The surface our nanobody covers is mostly helical: a hydrophobic patch, bordered by asparagines and an arginine, with a short loop to one side. It belongs to a DUF7674 domain-containing protein from Deminuibacter soli.

Here is the target: MNQYEVPALLADELPAIGAELKMVKSFGNVLGSVRIFTEYTNKMVAIHQLEMVKHCMCLAEQLYVKGNNLTRNAIENVFVYAISSMRCCCSKGEWQHIQSQMPVTLHSLYVQQVLKSGL

And here is our starting nanobody: QVQLVESGGGLVQSGDSLRLSCTASGRISGLYIMGWYRQAPGKRRELVADIIKDVNKDYADSVKGRFTISRDNTKDTVYLQMNSLKPEDTAVYYCNAVDIPFFKDYWGKGTQVTVSS

Co-folded model of the target and the binder:
């Protein structure tokens, strides 16, 4: 998956952020695309749209597995970092549900970040 | 509150090089995406390059192979090395930082780069 395919996939799967993704699509900017995607995902956590959060986490897994090093690093450093920081904004039950829905690779990245933070 | 100060702009000839600097002041903790944007007269502000940590760098197609973004963590400074400058690179260049996870943007005031033919 090249740098232009990242914003295209996200726009196809998440029409709500399509307009914002057009602003970065012409450059194939992966960090900008993942930022827009992550900000959307965090909004969905905040308004308790948990099925959409699950969909977003599945998309992040797909980007990580199929992406190049730039994309994988963006998913780890932007997406997973930002989602794990939302723990303090969730109830215990809601966070346990979100964590249980994480795909395998994302969950591994999340656990590694938790171990480094001493949580 | 983060404040960003750009320097290194100026008037140069086609084919010349410049190095822009952006120094962050205030408390910078956690993880930031840092980047350079530019705006030419009558055009929209466009991304030139961005970086997260010291290694994850991305560039606009129009500057690939000519421009290099880098970061000095000891001085909270990001650089843009601009080689083989062209008249179409003429713009005001803005430094940007985005905190994670809150995604708040911080912008510098900009520095003028003018490339004469």
């Amino acid at each position: 998956m090249n740098q232009y395919e990242v914003p295209a996939l996200l726009a196809d799967e998440l029409p709500a952020i399509g307009a914002e993704l057009k602003m970065v699509k012409s450059f194939g900017n992966v960090l900008g695309s993942v930022r827009i995607f992550t900000e959307y995902t965090n909004k969905m956590v905040a308004i308790h749209q948990l099925e959409m959060v699950k969909h977003c986490m599945c998309l992040a897994e797909q980007l990580y597995v199929k992406g190049n090093n730039l994309t994988r690093n963006a998913i780890e450093n932007v997406f997973v970092y930002a989602i794990s920081s939302m723990r303090c904004c969730c109830s215990k039950g809601e966070w346990q549900h979100i964590q249980s829905q994480m795909p395998v690779t994302l969950h591994s990245l999340y656990v590694q970040q938790v171990l480094k933070s001493g949580l | 509150q983060v404040q960003l100060v750009e320097s290194g702009g100026g008037l140069v000839q086609s084919g010349d090089s410049l190095r822009l600097s952006c120094t962050a002041s205030g408390r910078i903790s956690g993880l930031y995406i840092m980047g350079w944007y530019r705006q030419a007269p009558g055009k929209r502000r466009e991304l030139v390059a961005d970086i997260i940590k010291d290694v994850n760098k991305d560039y606009a197609d129009s500057v690939k192979g000519r421009f290099t973004i880098s970061r000095d963590n000891t001085k909270d400074t990001v650089y843009l090395q601009m080689n083989s400058l062209k008249p179409e690179d003429t713009a005001v260049y803005y430094c940007n930082a985005v905190d994670i996870p809150f995604f708040k943007d911080y912008w510098g005031k900009g520095t003028q780069v003018t490339v004469s033919s």

Every structure and outcome you will meet is predicted, and none is measured. Numbering runs sequentially along each chain, without an antibody scheme, and edits are always in the binder.

We begin in CDR2 with p.Lys57Ala, at a lysine that only grazes target Leu70. Applied to the starting design, the edit is predicted to favor binding, and this becomes our working design. Alanine is just as peripheral, but binder Asn56 now reaches target Leu70, and the backbone of binder Leu31 hydrogen-bonds to target Tyr81. The benefit may be indirect.

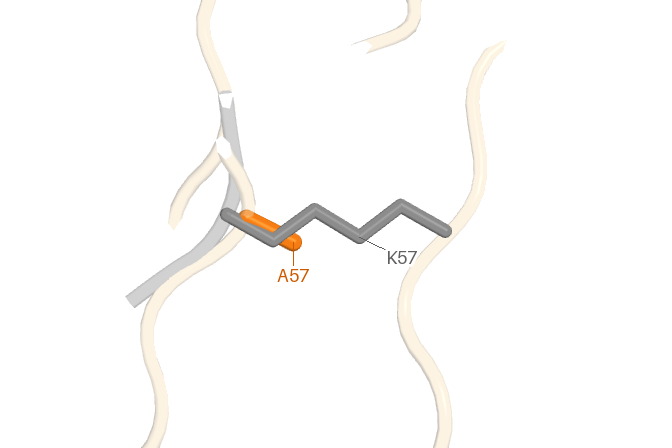
Here is p.Lys57Ala, old side chain gray and new orange; target residues, blue in close-ups, are too distant to be drawn. Throughout, dashed lines are the polar contacts of just the one model drawn; the description keeps to bonds found in a majority of the models.

Now take p.Ile100Leu + p.Pro101Thr in CDR3. The isoleucine rests on target Val78, Tyr81 and Ala82, the proline on Ala82 and Ser85. What this mutant does to predicted binding is reduce it sharply. No reliable pose emerges. Altered branching or a looser backbone could spoil the fit, but we cannot separate them.

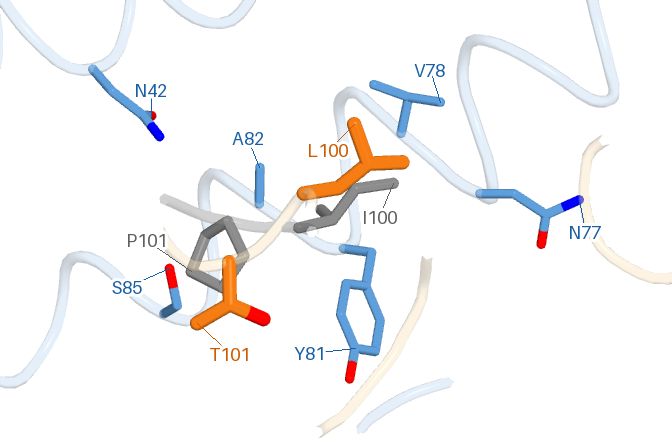
We see p.Ile100Leu + p.Pro101Thr laid onto the earlier pose, by target Val78, Tyr81, Ala82 and Ser85.

With p.Phe103Tyr we change a CDR3 ring that touches target Arg35, Thr38, Glu39, Val78 and Ala82, while its backbone hydrogen-bonds to Arg35. This is a large loss for predicted binding. The binder's placement becomes uncertain; perhaps this snug site accommodates a hydroxyl poorly.

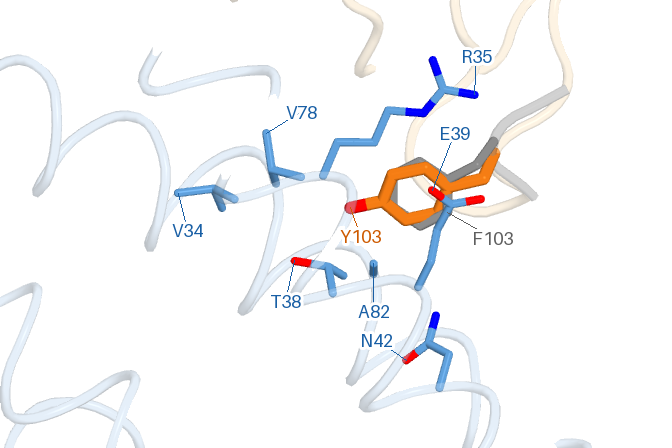
Laid onto the earlier pose, p.Phe103Tyr sits among target Arg35, Thr38, Glu39 and Ala82.

In p.Leu31Phe + p.Val98Ile, the CDR1 leucine starts against target Asn77 and Tyr81, and the CDR3 valine against target Arg35. Applied to the working design, the pair strongly disfavors modelled binding. There is no dependable complex to inspect, though both side chains grow, so crowding is plausible.

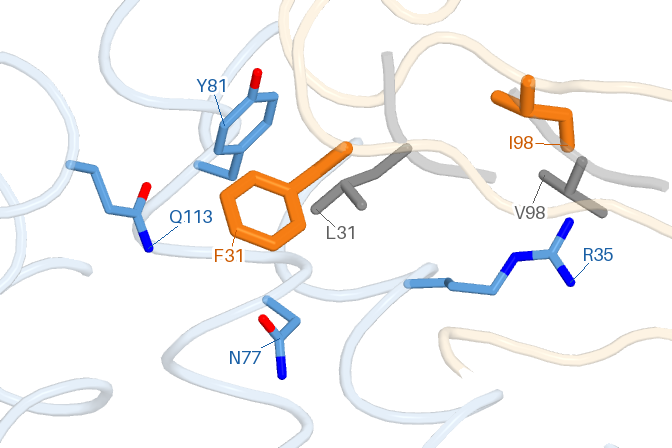
This is p.Leu31Phe + p.Val98Ile, with target Arg35, Asn77 and Tyr81.

Next, p.Ile100Arg replaces the isoleucine lying on target Val78, Tyr81 and Ala82. What it does to computed binding is cut it severely. No convincing pose remains, probably because a long, charged side chain suits this hydrophobic patch badly.

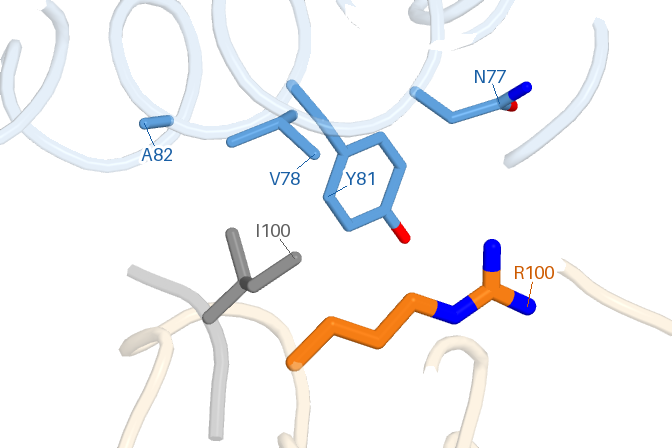
Target Val78, Tyr81 and Ala82 appear around p.Ile100Arg.

Back in CDR2, p.Asn56Tyr replaces a residue that touches target Leu70 and Asn73 and hydrogen-bonds to the Leu70 backbone. The edit is predicted to be binding-neutral, so we leave it behind. Tyrosine keeps only the Asn73 contact, and binder Leu31 loses its backbone bond to target Tyr81. The larger ring may offset those losses.

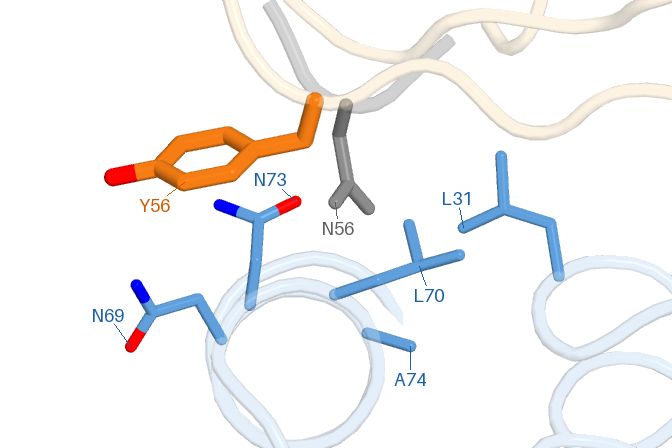
Here p.Asn56Tyr is shown with target Leu70, Asn73 and Ala74.

Consider p.Leu31Lys + p.Asp50Glu. The binder's leucine contacts target Asn77 and Tyr81; the CDR2 aspartate hydrogen-bonds to target Asn29 and touches the target's own Leu31. Applied to the working design, these edits strongly disfavor predicted binding. Yet glutamate keeps the aspartate's contacts, and lysine stays on Tyr81 and hydrogen-bonds to Asn77, while binder Lys53 loses its bond there. That exchange hardly explains so large a drop.

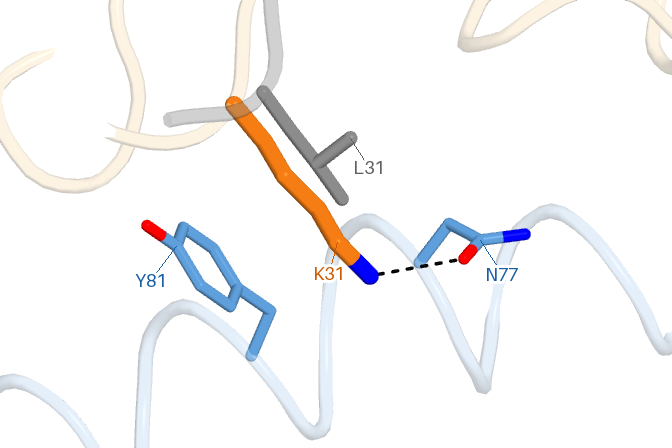
From this pair, p.Leu31Lys is drawn with target Asn77 and Tyr81.

The mutant p.Leu31Ala + p.Pro101Thr changes that same binder leucine, on target Asn77 and Tyr81, and the proline on target Ala82 and Ser85. Its effect on predicted binding is a steep reduction. The pose is unresolved. Lost nonpolar surface, added loop flexibility or both might be responsible.

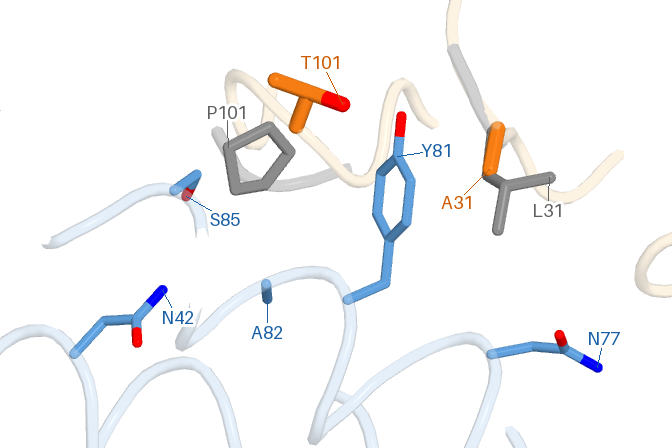
We see p.Leu31Ala + p.Pro101Thr on the earlier pose, near target Asn77, Tyr81, Ala82 and Ser85.

With p.Pro101Glu, the proline against target Ala82 and Ser85 changes alone. This is a large loss for modelled binding, with no trustworthy pose. Every mutant lacking this proline has fared badly, which suggests that its ring both shapes CDR3 and fits the helix.

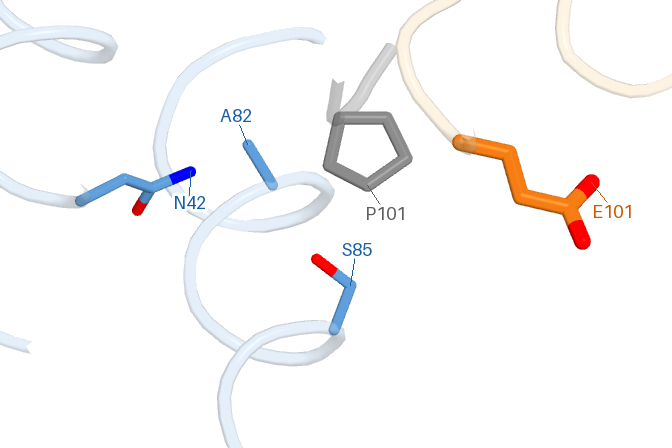
Placed on the earlier pose, p.Pro101Glu appears with target Asn42, Ala82 and Ser85.

Now p.Phe103Gln exchanges the ring spanning target Arg35, Thr38, Glu39, Val78 and Ala82 for an amide. Applied to the working design, it heavily disfavors computed binding. The binder cannot be placed reliably. A flexible, polar side chain presumably cannot replace a hydrophobic ring between these helices.

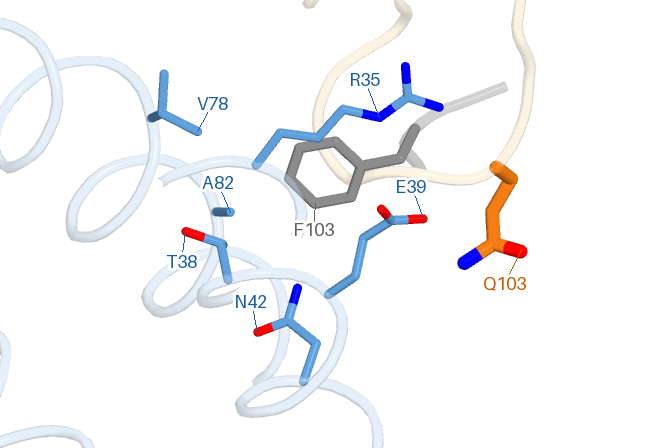
Here p.Phe103Gln is overlaid on the earlier pose, amid target Arg35, Thr38, Glu39 and Val78.

In p.Asn56Ser we revisit the asparagine that touches target Leu70 and Asn73. What this mutant does to predicted binding is improve it, and it joins Ala57 in the working design. Serine gives up Leu70 but hydrogen-bonds to Asn73. Binder Ile33 gains target Val78, while binder Leu31 loses its backbone bond to target Tyr81. A short polar group may suit Asn73 better than either asparagine or tyrosine does.

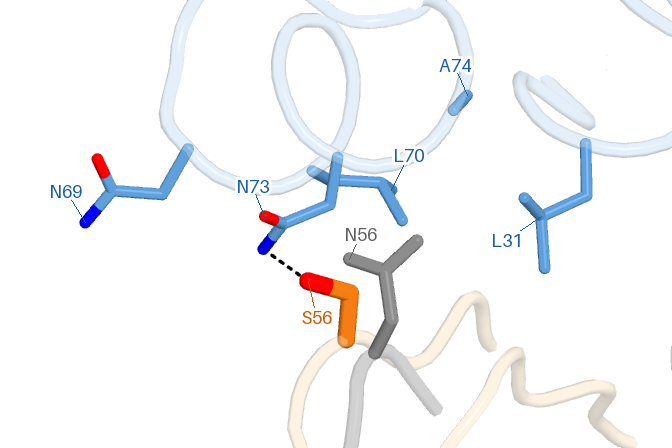
Target Leu70, Asn73 and Ala74 are drawn beside p.Asn56Ser.

Take p.Gly30Met + p.Asp58Tyr. The CDR1 glycine just brushes target Tyr81. The CDR2 aspartate touches target Asn29 and Leu70, hydrogen-bonding to Asn29 and the Val30 backbone. The pair is a major loss for predicted binding, and no clear pose survives. Disrupting the aspartate's bonds is a likely cause, although methionine could contribute.

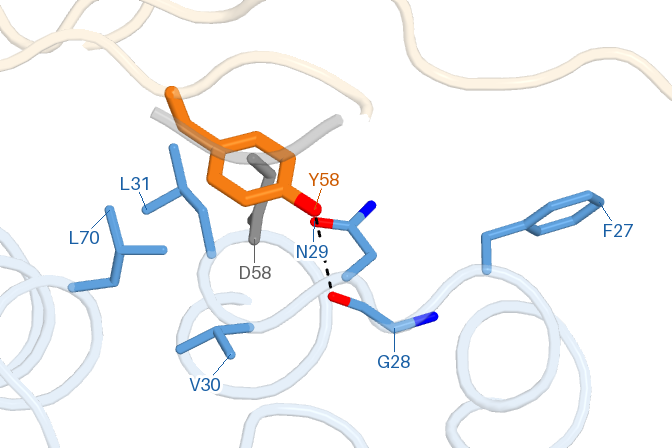
From this pair, p.Asp58Tyr appears with target Asn29, Val30 and Leu70.

With p.Asp50Val + p.Phe103Gly, we change the aspartate bonded to target Asn29 and the ring between target Arg35 and Ala82. Applied to the working design, this strongly disfavors modelled binding. The complex is too uncertain to read. A polar anchor and a hydrophobic one vanish together, and either could matter.

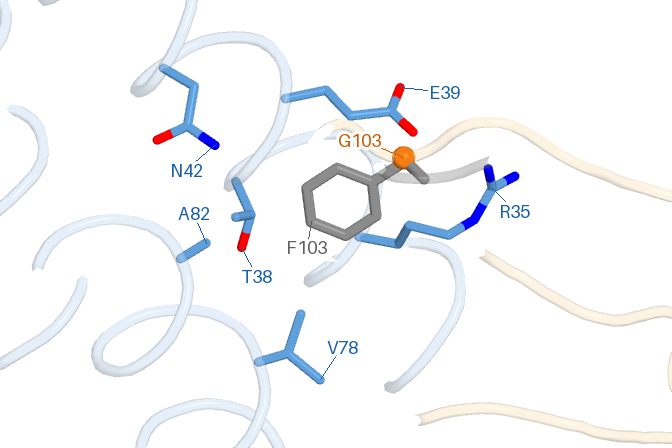
The p.Phe103Gly edit is shown among target Arg35, Thr38, Glu39 and Ala82.

In p.Tyr32Ile + p.Val55Gly, the CDR1 tyrosine has no consistent target contact, and the CDR2 valine only skims target Asn73. What this mutant does to predicted binding is improve it, so both edits enter the working design. Binder Ile32 now lies on target Val78 and Tyr81, while Gly55 makes no lasting contact. The neighbors rearrange too. Binder Leu31 leaves target Asn77 and Tyr81, and binder Asp54 takes over from Lys53 in bonding to Asn77. Binder Ile33 and Ile52 reach target Arg35 and Asn73, respectively. Isoleucine may cover the hydrophobic patch better, and glycine may ease the CDR2 turn, but neither is tested alone.

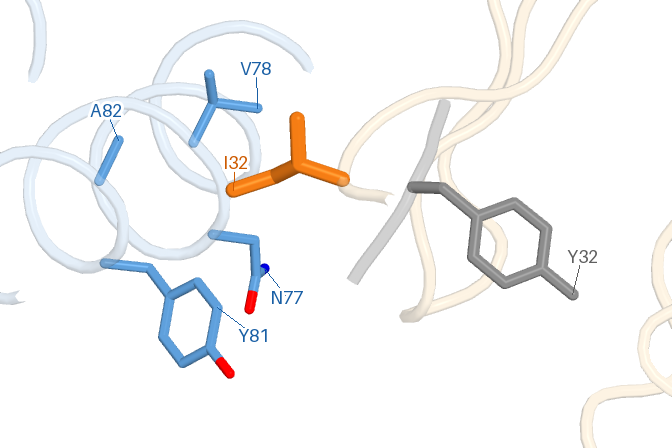
From this pair, we see p.Tyr32Ile with target Asn77, Val78, Tyr81 and Ala82.

The edit p.Ile52Leu moves a branch in the CDR2 side chain touching target Leu31 and Asn73. It is predicted to be binding-neutral and is not kept. Leucine holds those contacts and adds target Ala74, and binder Ile33, Pro101 and Phe103 also gain contacts. But binder Ile32 loses target Val78, and binder Asp58 loses target Asn29, so the changes may cancel.

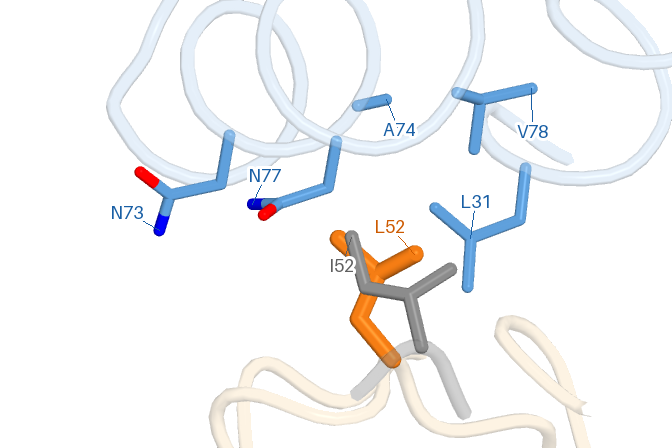
Here is p.Ile52Leu, with target Leu31, Asn73 and Ala74.

We return to p.Phe103Tyr on the current working design, where the ring touches target Arg35, Thr38, Glu39 and Ala82. Applied here, it disfavors predicted binding. Tyrosine keeps the backbone bond to Arg35 and hydrogen-bonds to target Asn42, but no longer nestles against Arg35 or Ala82. Binder Pro101 loses target Asn42 and Met86, and binder Ile32 loses target Val78. Satisfying the hydroxyl seems to cost the surrounding fit.

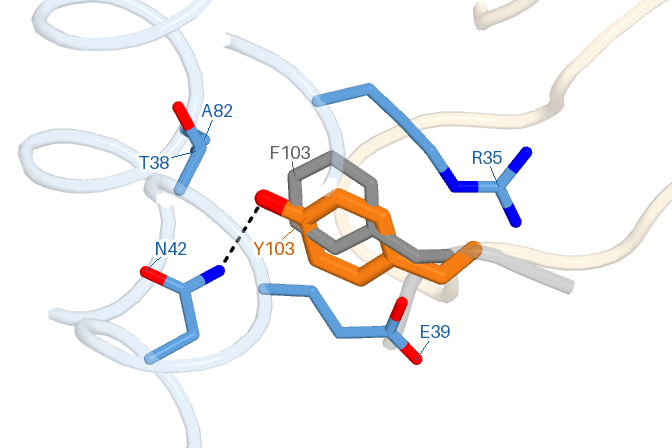
This view shows p.Phe103Tyr with target Arg35, Thr38, Glu39, Asn42 and Ala82.

Our best design therefore carries p.Tyr32Ile + p.Val55Gly + p.Asn56Ser + p.Lys57Ala. It has a confidently modelled interface and is predicted to bind far better than the start.

Its sequence is: QVQLVESGGGLVQSGDSLRLSCTASGRISGLIIMGWYRQAPGKRRELVADIIKDGSADYADSVKGRFTISRDNTKDTVYLQMNSLKPEDTAVYYCNAVDIPFFKDYWGKGTQVTVSS

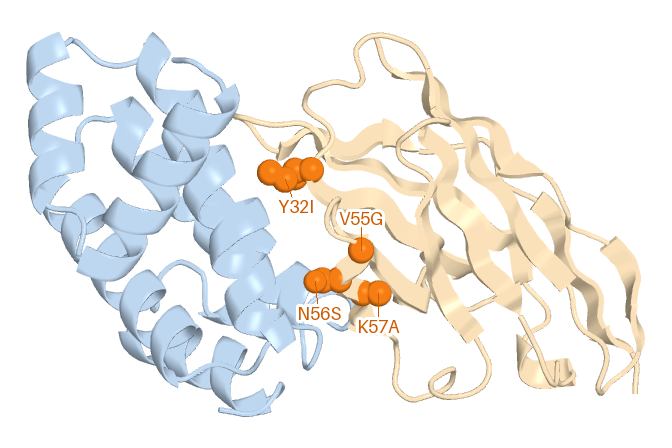
The whole complex shows the target in pale blue, the binder in pale orange, and side chains changed from the start as orange spheres.

So what does this target want? The predictions favor hydrophobic cover for the target helix from Val78 to Met86, supplied by binder Ile32, Ile33, Ile100, Pro101 and Phe102. They favor phenylalanine at binder position 103, bridging to the neighboring helix, where binder Asp105 forms a salt bridge with target Arg35.

Around that core, they favor short polar side chains: binder Asp50 and Asp58 at target Asn29, binder Asp54 at target Asn77, and binder Ser56 at target Asn73, flanked by small residues. Some of these preferences rest on modelled contacts or paired edits alone. Binder position 52 accepts either isoleucine or leucine.

They argue against arginine at binder position 100, replacing Pro101, or making position 103 more polar. And they warn us that a new hydrogen bond may not pay for the packing it disturbs.